Sequence changes in a minibinder designed against a Limosilactobacillus reuteri protein

The target was an alanine racemase N-terminal domain-containing protein from Limosilactobacillus reuteri.

Target sequence: MDKKHGELPADINWYMIGHLQRNKVKYIANYVTMIQSVDSLKLMNTIEKEGKKHDRIIPILIEVNVGEEESKFGVKPTLQDCMELAEASLQLPHVKLRGLMTSAPYYDDPEKTRPIFRRLRELRDKMNKQNDQLKLDVLSMGMTHDYEIAVEEGSTCVRVGTAIFCPRDYSNRQY

Starting binder: MKREINIFIPADPLFDENGEIISDEDIKEILKKAKKHAKKIKKRLRRYFKPRNDNIELRFSLAIVI

Folding the sequences together gives this model.
């Protein structure tokens, strides 16, 4: 039948970090541990709908474009834009906002990422001060090149290492 | 105060073209590789952070990125 996910080991958590199209939420809503890429009210409402369908509260992070690169996803790194989404989440019983996520640009000198991570932390702290119901406790920032800096600046989630590929032959279809 | 840090190890997309999870055998192989990789990363991070910050406690969570 279709209960394959329910048989996975309990020590596996499934995180959606990349861009998530609204029409794909239904495929992961039953088992996803957290969606870290929420950058619109439309996506958040879709997650709420699918969470209700599955009787789940789905944890999310707001993705913030702190580097302000035009081609990157994420909301503008302003208190106003982030608070609009954050306060909307408080009205959604099947969504739980846990914090913020950003992906820093690649720099040859990874110390250049430090201001980006600091800005995300400070933004999270300002949001918590402005609305004490939020209690945001997650900062998802830092990857292979810059995770030590991210942890020093307050990261709670880092992504380290290259992707682990499926052993079957899917390599010709990758990105 | 202790800080818990989750370490995510990315993995290939685990769903076929129909949205179904790949086979149990493939999932087991990915888990085996992920656990081996995580052991190395955990050891490196403990060495890096312990001398610099006594207030950091590393908690490892194996997470497969969709």
């Amino acid at each position: 039948m279709d209960k394959k996910h329910g048989e996975l080991p309990a020590d596996i958590n499934w995180y959606m970090i990349g861009h998530l199209q609204r029409n794909k939420v239904k495929y992961i809503a039953n088992y996803v541990t957290m969606i870290q890429s929420v950058d619109s009210l439309k996506l958040m409402n879709t997650i709420e709908k699918e969470g209700k369908k599955h009787d789940r509260i789905i944890p999310i992070l707001i993705e913030v474009n702190v580097g302000e690169e035009e081609s990157k996803f994420g909301v503008k790194p302003t208190l106003q834009d982030c608070m609009e989404l954050a306060e909307a989440s408080l009205q959604l019983p099947h969504v739980k906002l846990r914090g913020l996520m950003t992906s820093a640009p690649y720099y040859d000198d990874p110390e250049k990422t430090r201001p980006i991570f600091r800005r995300l932390r400070e933004l999270r702290d300002k949001m918590n001060k402005q609305n004490d119901q939020l209690k945001l406790d997650v900062l998802s920032m830092g990857m292979t090149h810059d995770y030590e800096i991210a942890v020093e600046e307050g990261s709670t989630c880092v992504r380290v290492g290259t992707a682990i590929f499926c052993p079957r032959d899917y390599s010709n279809r990758q990105y | 105060m202790k800080r818990e840090i989750n370490i995510f190890i990315p993995a290939d997309p685990l769903f076929d073209e129909n949205g179904e999870i790949i086979s149990d055998e493939d999932i087991k192989e990915i888990l085996k590789k992920a656990k081996k990789h995580a052991k190395k990363i955990k050891k490196r991070l403990r060495r890096y952070f312990k001398p610099r910050n006594d207030n950091i406690e590393l908690r490892f969570s194996l997470a497969i990125v969709i």

All structures and mutational effects were predicted by computation, and none was measured experimentally.

With P10I/D26K/L62I in place, predicted binding stayed level with the parent, the best design so far and initially the starting binder. Binder positions 10 and 62 gave up backbone hydrogen bonds to target I164 and N13, but I10 bonded to target V160 and I62 packed against target I12, perhaps compensating. K26 lost the aspartate's salt bridge to target R168.

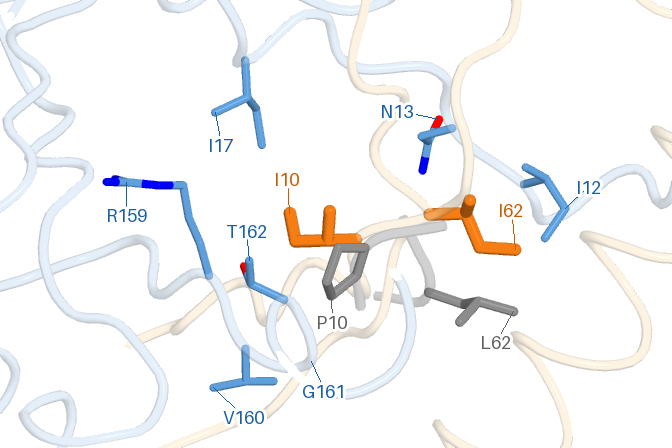
P10I and L62I near target I12, N13 and V160, with old side chains gray, new ones orange and target residues blue. Dashes in these pictures mark polar contacts in a single prediction; some don't hold up in repeat predictions, and the text doesn't count them.

The K33G/I64A/I66M variant's modelled binding paralleled the parent's, although the pose shifted. Glycine removed the first helix's contact with target I164. In the second strand, A64 still reached target W14 and Y15, while terminal M66 stayed against target M16.

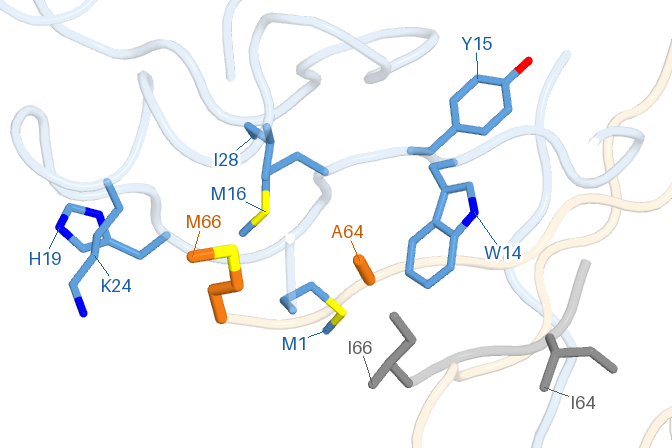
I64A and I66M near target W14, Y15 and M16, with the old binder overlaid on the new pose.

N6T/D12E/I66L made no difference to predicted complex formation. T6 and E12 kept their hydrogen bonds to target T156/V158 and I164, respectively, which ran through the backbone and so needed no particular side chain. L66 added target I28.

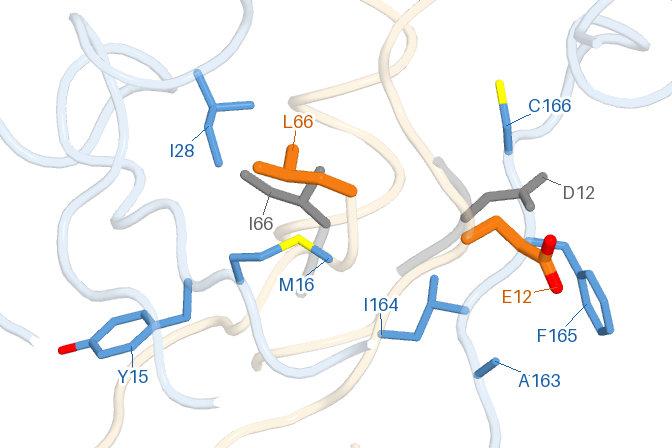
D12E and I66L with target I164, F165, M16 and I28.

Overall, the I5V/Y48R/L62E variant was predicted to bind no differently. V5 still covered target V151. Helical R48 formed salt bridges with target E148 and E152 but approached the like-charged target R114, and E62 lost steady contact as the pose moved. These effects may have cancelled.

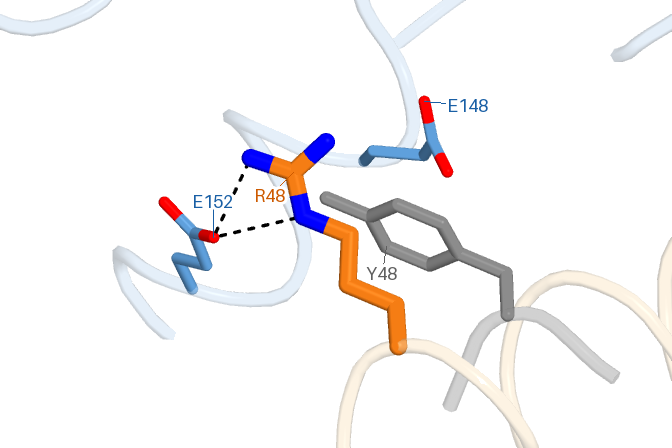
Y48R beside target E148 and E152.

For E17Y/D26E/E29G, computed affinity was similar to the parent's. Loop residue Y17 only grazed the target, and helical positions 26 and 29 let go of target C166 through R168, suggesting that this patch contributed little.

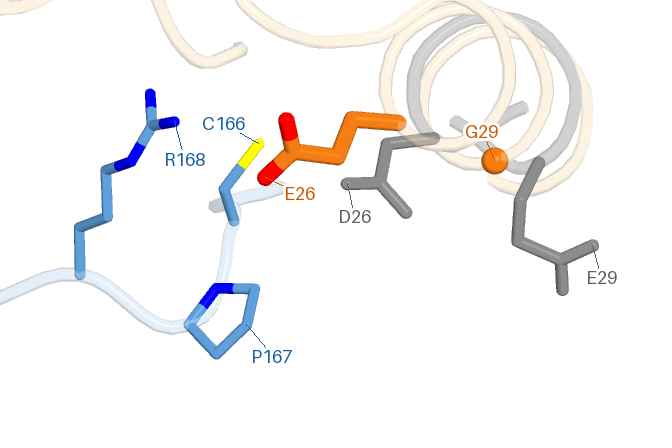
D26E and E29G near target C166, P167 and R168.

The sequence containing I5V/N6D/L31I bound with unchanged tightness in the model. In the first strand, V5 touched target V151 and V158, and D6 preserved the backbone pairing. Helical I31 added target W14 to its contacts with P9 and I12.

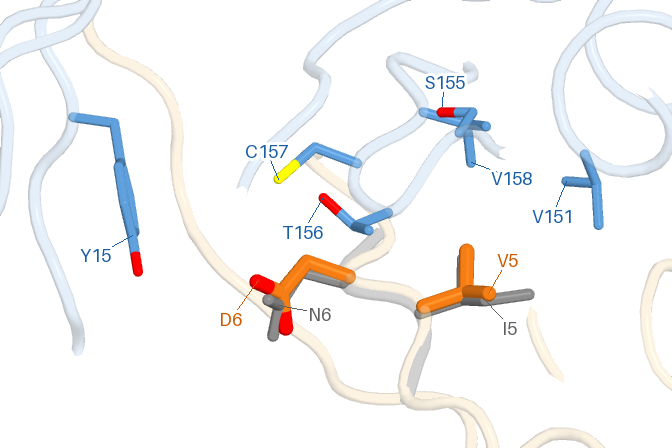
N6D and I5V alongside target V151, T156, C157 and V158.

With R44N/F49L/I66V in place, predicted binding held steady. Helical N44 hydrogen-bonded to target Y147 and E148, where arginine had made little contact. The smaller hydrophobic L49 and V66 still met target V151 and M16, respectively.

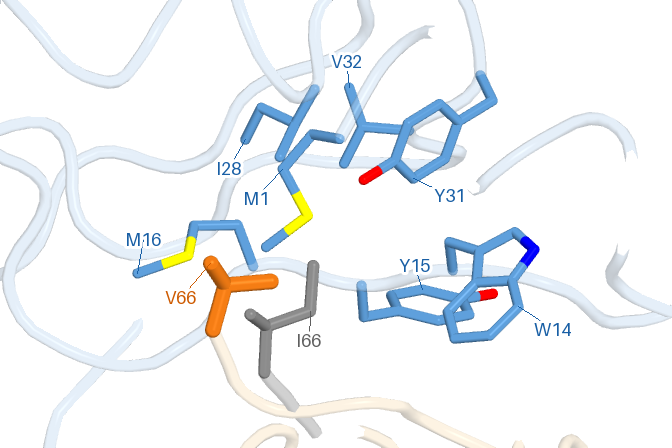
I66V near target M16 and I28.

The P10E/R44F/L62F variant underperformed the parent in predicted binding. No reliable pose emerged, so contacts could not explain the loss. P10 had rested on target A163, where a charge might be unwelcome, but no mutation was tested alone.

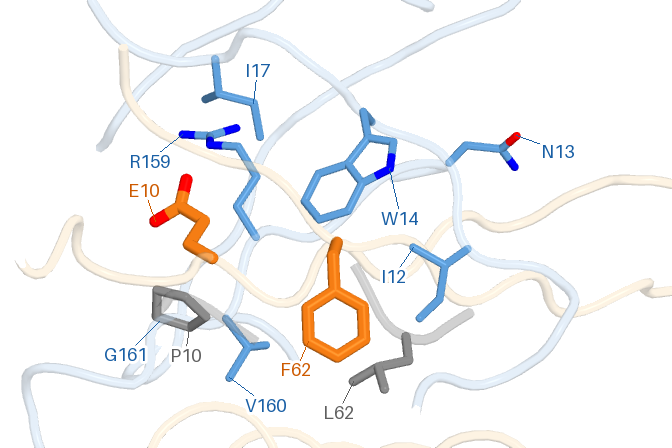
P10E and L62F near target N13, W14, R159 and V160.

I9M/F15E/L62A brought a loss in predicted complex formation, again without a dependable pose. In the parent, I9 lay against target I164, F15 against target Y31, and L62 paired with target N13. Disturbing these sites together may have been too costly.

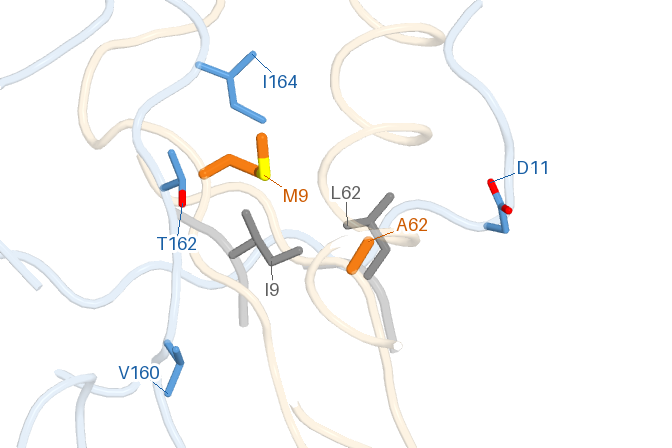
L62A and I9M with target D11, V160 and I164.

All told, the I5V/I21P/R52Y variant was expected to bind much as the parent did. Valine again preserved packing on target V151. Loop residue P21 lost contact with target H5, and Y52 found no stable partner where arginine had only brushed target E152.

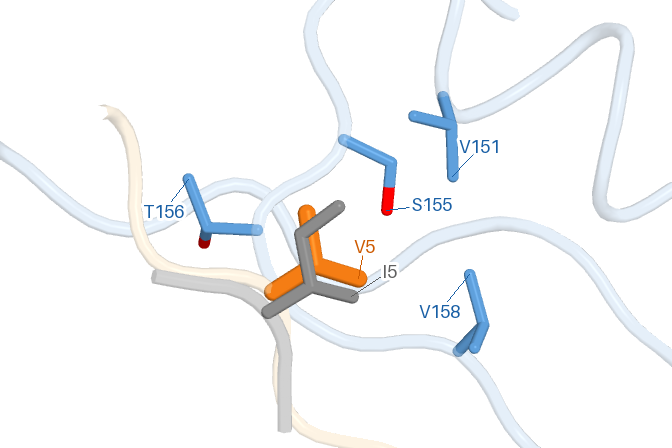
I5V beside target V151 and V158.

For I5Q/L62N/I66L, predicted affinity was lower, and the binder could not be placed with confidence. Because I66L had been tolerated earlier, suspicion fell on the polar strand residues, particularly Q5, which replaced a hydrophobic partner of target V151.

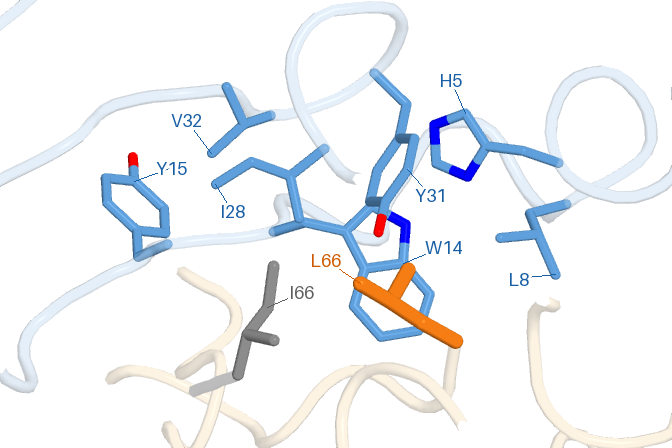
I66L near target W14, Y15 and I28, with the variant overlaid on the earlier design's pose.

The sequence containing E4F/F8L/L14V was predicted to bind far more tightly and became the parent. In the first strand, L8 retained the backbone pairing and packing on target Y15, C157 and R159, but no longer touched target I17. Binder N6 gained a hydrogen bond to target Y15, suggesting that leucine allowed a better fit. However, loop position 14 also moved from target W14 to C166 and Y170, and F4 remained marginally in touch with target T156, so credit could not be assigned.

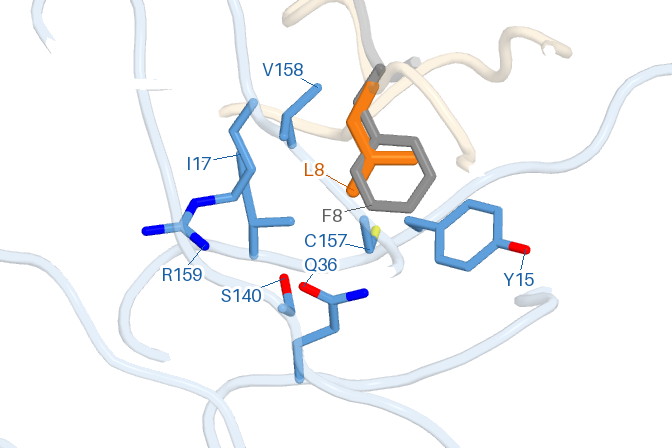
F8L among target Y15, I17, C157 and R159.

With F4R/L8F/G19Q in place, predicted binding fell sharply. Restored F8 touched target I17 again, the pose shifted, and binder N6 lost its bond to target Y15. This supported a preference for leucine without isolating it, since R4 and Q19, though scarcely touching the target, could have acted indirectly.

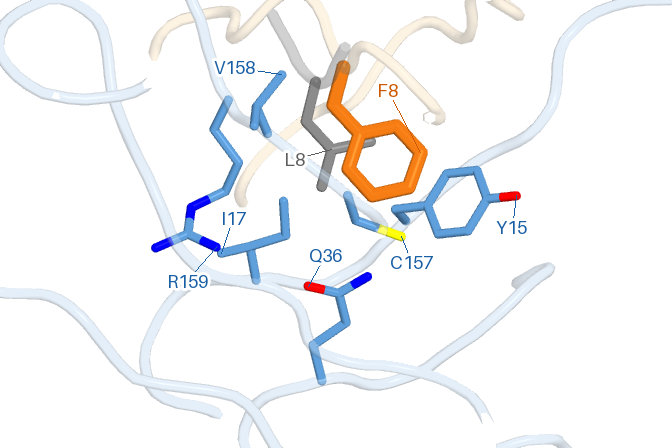
L8F among target Y15, I17, C157 and R159.

The I5T/E29L/R44F variant's modelled binding fell far short of the parent's. T5 lost the packing on target V151, while F44 traded a hydrogen bond to target Y147 for packing on Y147, E148 and V151. In the shifted pose, binder L45 and Y48 left target Y147 and E148, respectively, perhaps displaced by the ring. L29 made no steady contact.

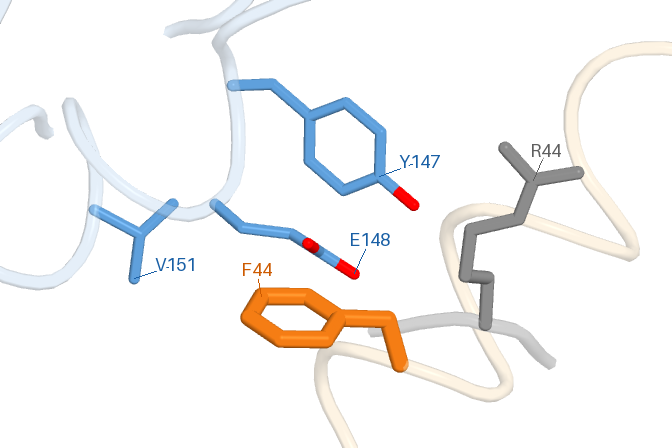
R44F against target Y147, E148 and V151.

N18I/I21L/I64T left predicted complex formation essentially unchanged. Loop residues I18 and L21 only skimmed the target. T64, branched like isoleucine, kept its packing on target W14 and M16 and extended the backbone pairing to target I17.

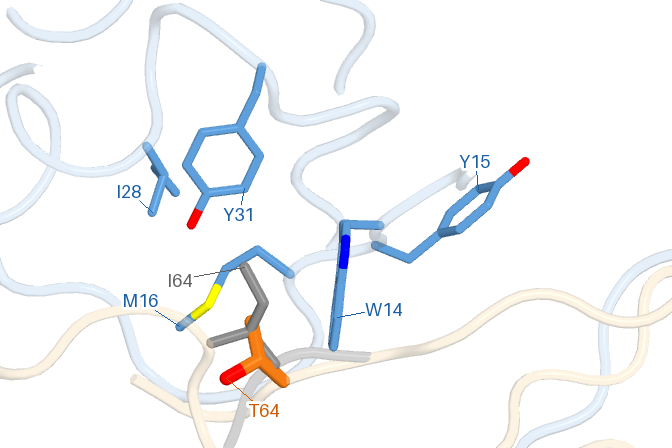
I64T beside target W14, Y15 and M16.

Taken together, E20Q/S23G/V65R was predicted to bind much more strongly, and this variant became the parent. Loop position 20, previously without steady contact, now hydrogen-bonded to target N30 and the Y27 backbone and packed on target Y31, plausibly because an amide can donate hydrogen bonds where a carboxylate cannot. Binder G19 also bonded to target Y31. R65 lay against target I17 and G18, and binder I64 gained a backbone bond to that I17. G23 made no lasting contact, though it may have eased the loop's geometry. Individual contributions remained unresolved.

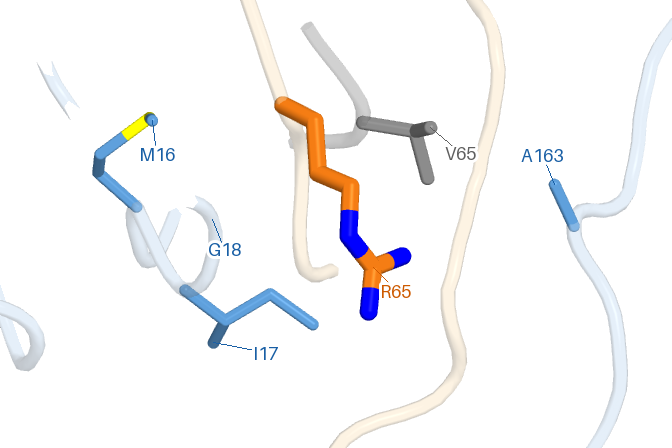
V65R near target M16, I17 and G18.

For R3Q/L8A/L62V, computed affinity was far lower. A8 kept the backbone pairing but lost target Y15 and C157, probably leaving a cavity. Q3 lost the hydrogen bond to the target V151 backbone, whereas V62 retained the leucine's contacts. The binder loop also lost its hydrogen bonds to target N30 and Y31.

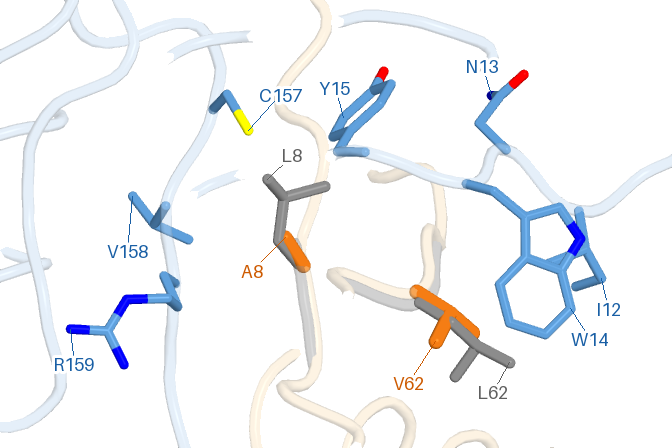
L8A and L62V with target N13, W14, Y15, C157 and R159.

The best design overall carried E4F/F8L/L14V/E20Q/S23G/V65R and was predicted, with a confident interface, to bind far better than the start.

Final binder: MKRFINILIPADPVFDENGQIIGDEDIKEILKKAKKHAKKIKKRLRRYFKPRNDNIELRFSLAIRI

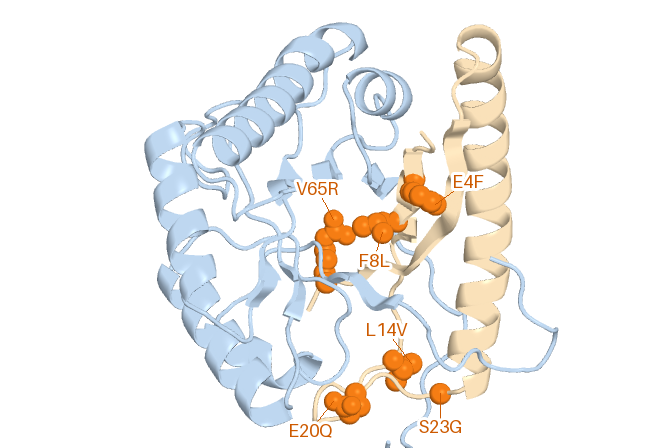
The final complex, with the target pale blue, the binder pale orange and side chains differing from the start as orange spheres.

The predictions favored a binder that paired through its backbone with two target strands, using positions 6 and 8 against target T156 through V160 and positions 62 and 64 against target N13 through I17. Preferred side chains were isoleucine or valine at 5 against target V151, leucine at 8 against target Y15 and C157, and arginine at 3 reaching the target backbone. The best model also placed Q20 at target Y27, N30 and Y31, R65 at target I17 and G18, and hydrophobic I41, L45 and F49 along target Y147 through E152, with R44 and Y48 providing polar contacts. Binder positions 6, 26, 64 and 66 tolerated substitution.

The predictions argued against polar residues at 5, alanine or phenylalanine at 8, phenylalanine at 44, and perhaps glutamate at 10 or 15. Each preference was an inference, because every step combined several mutations.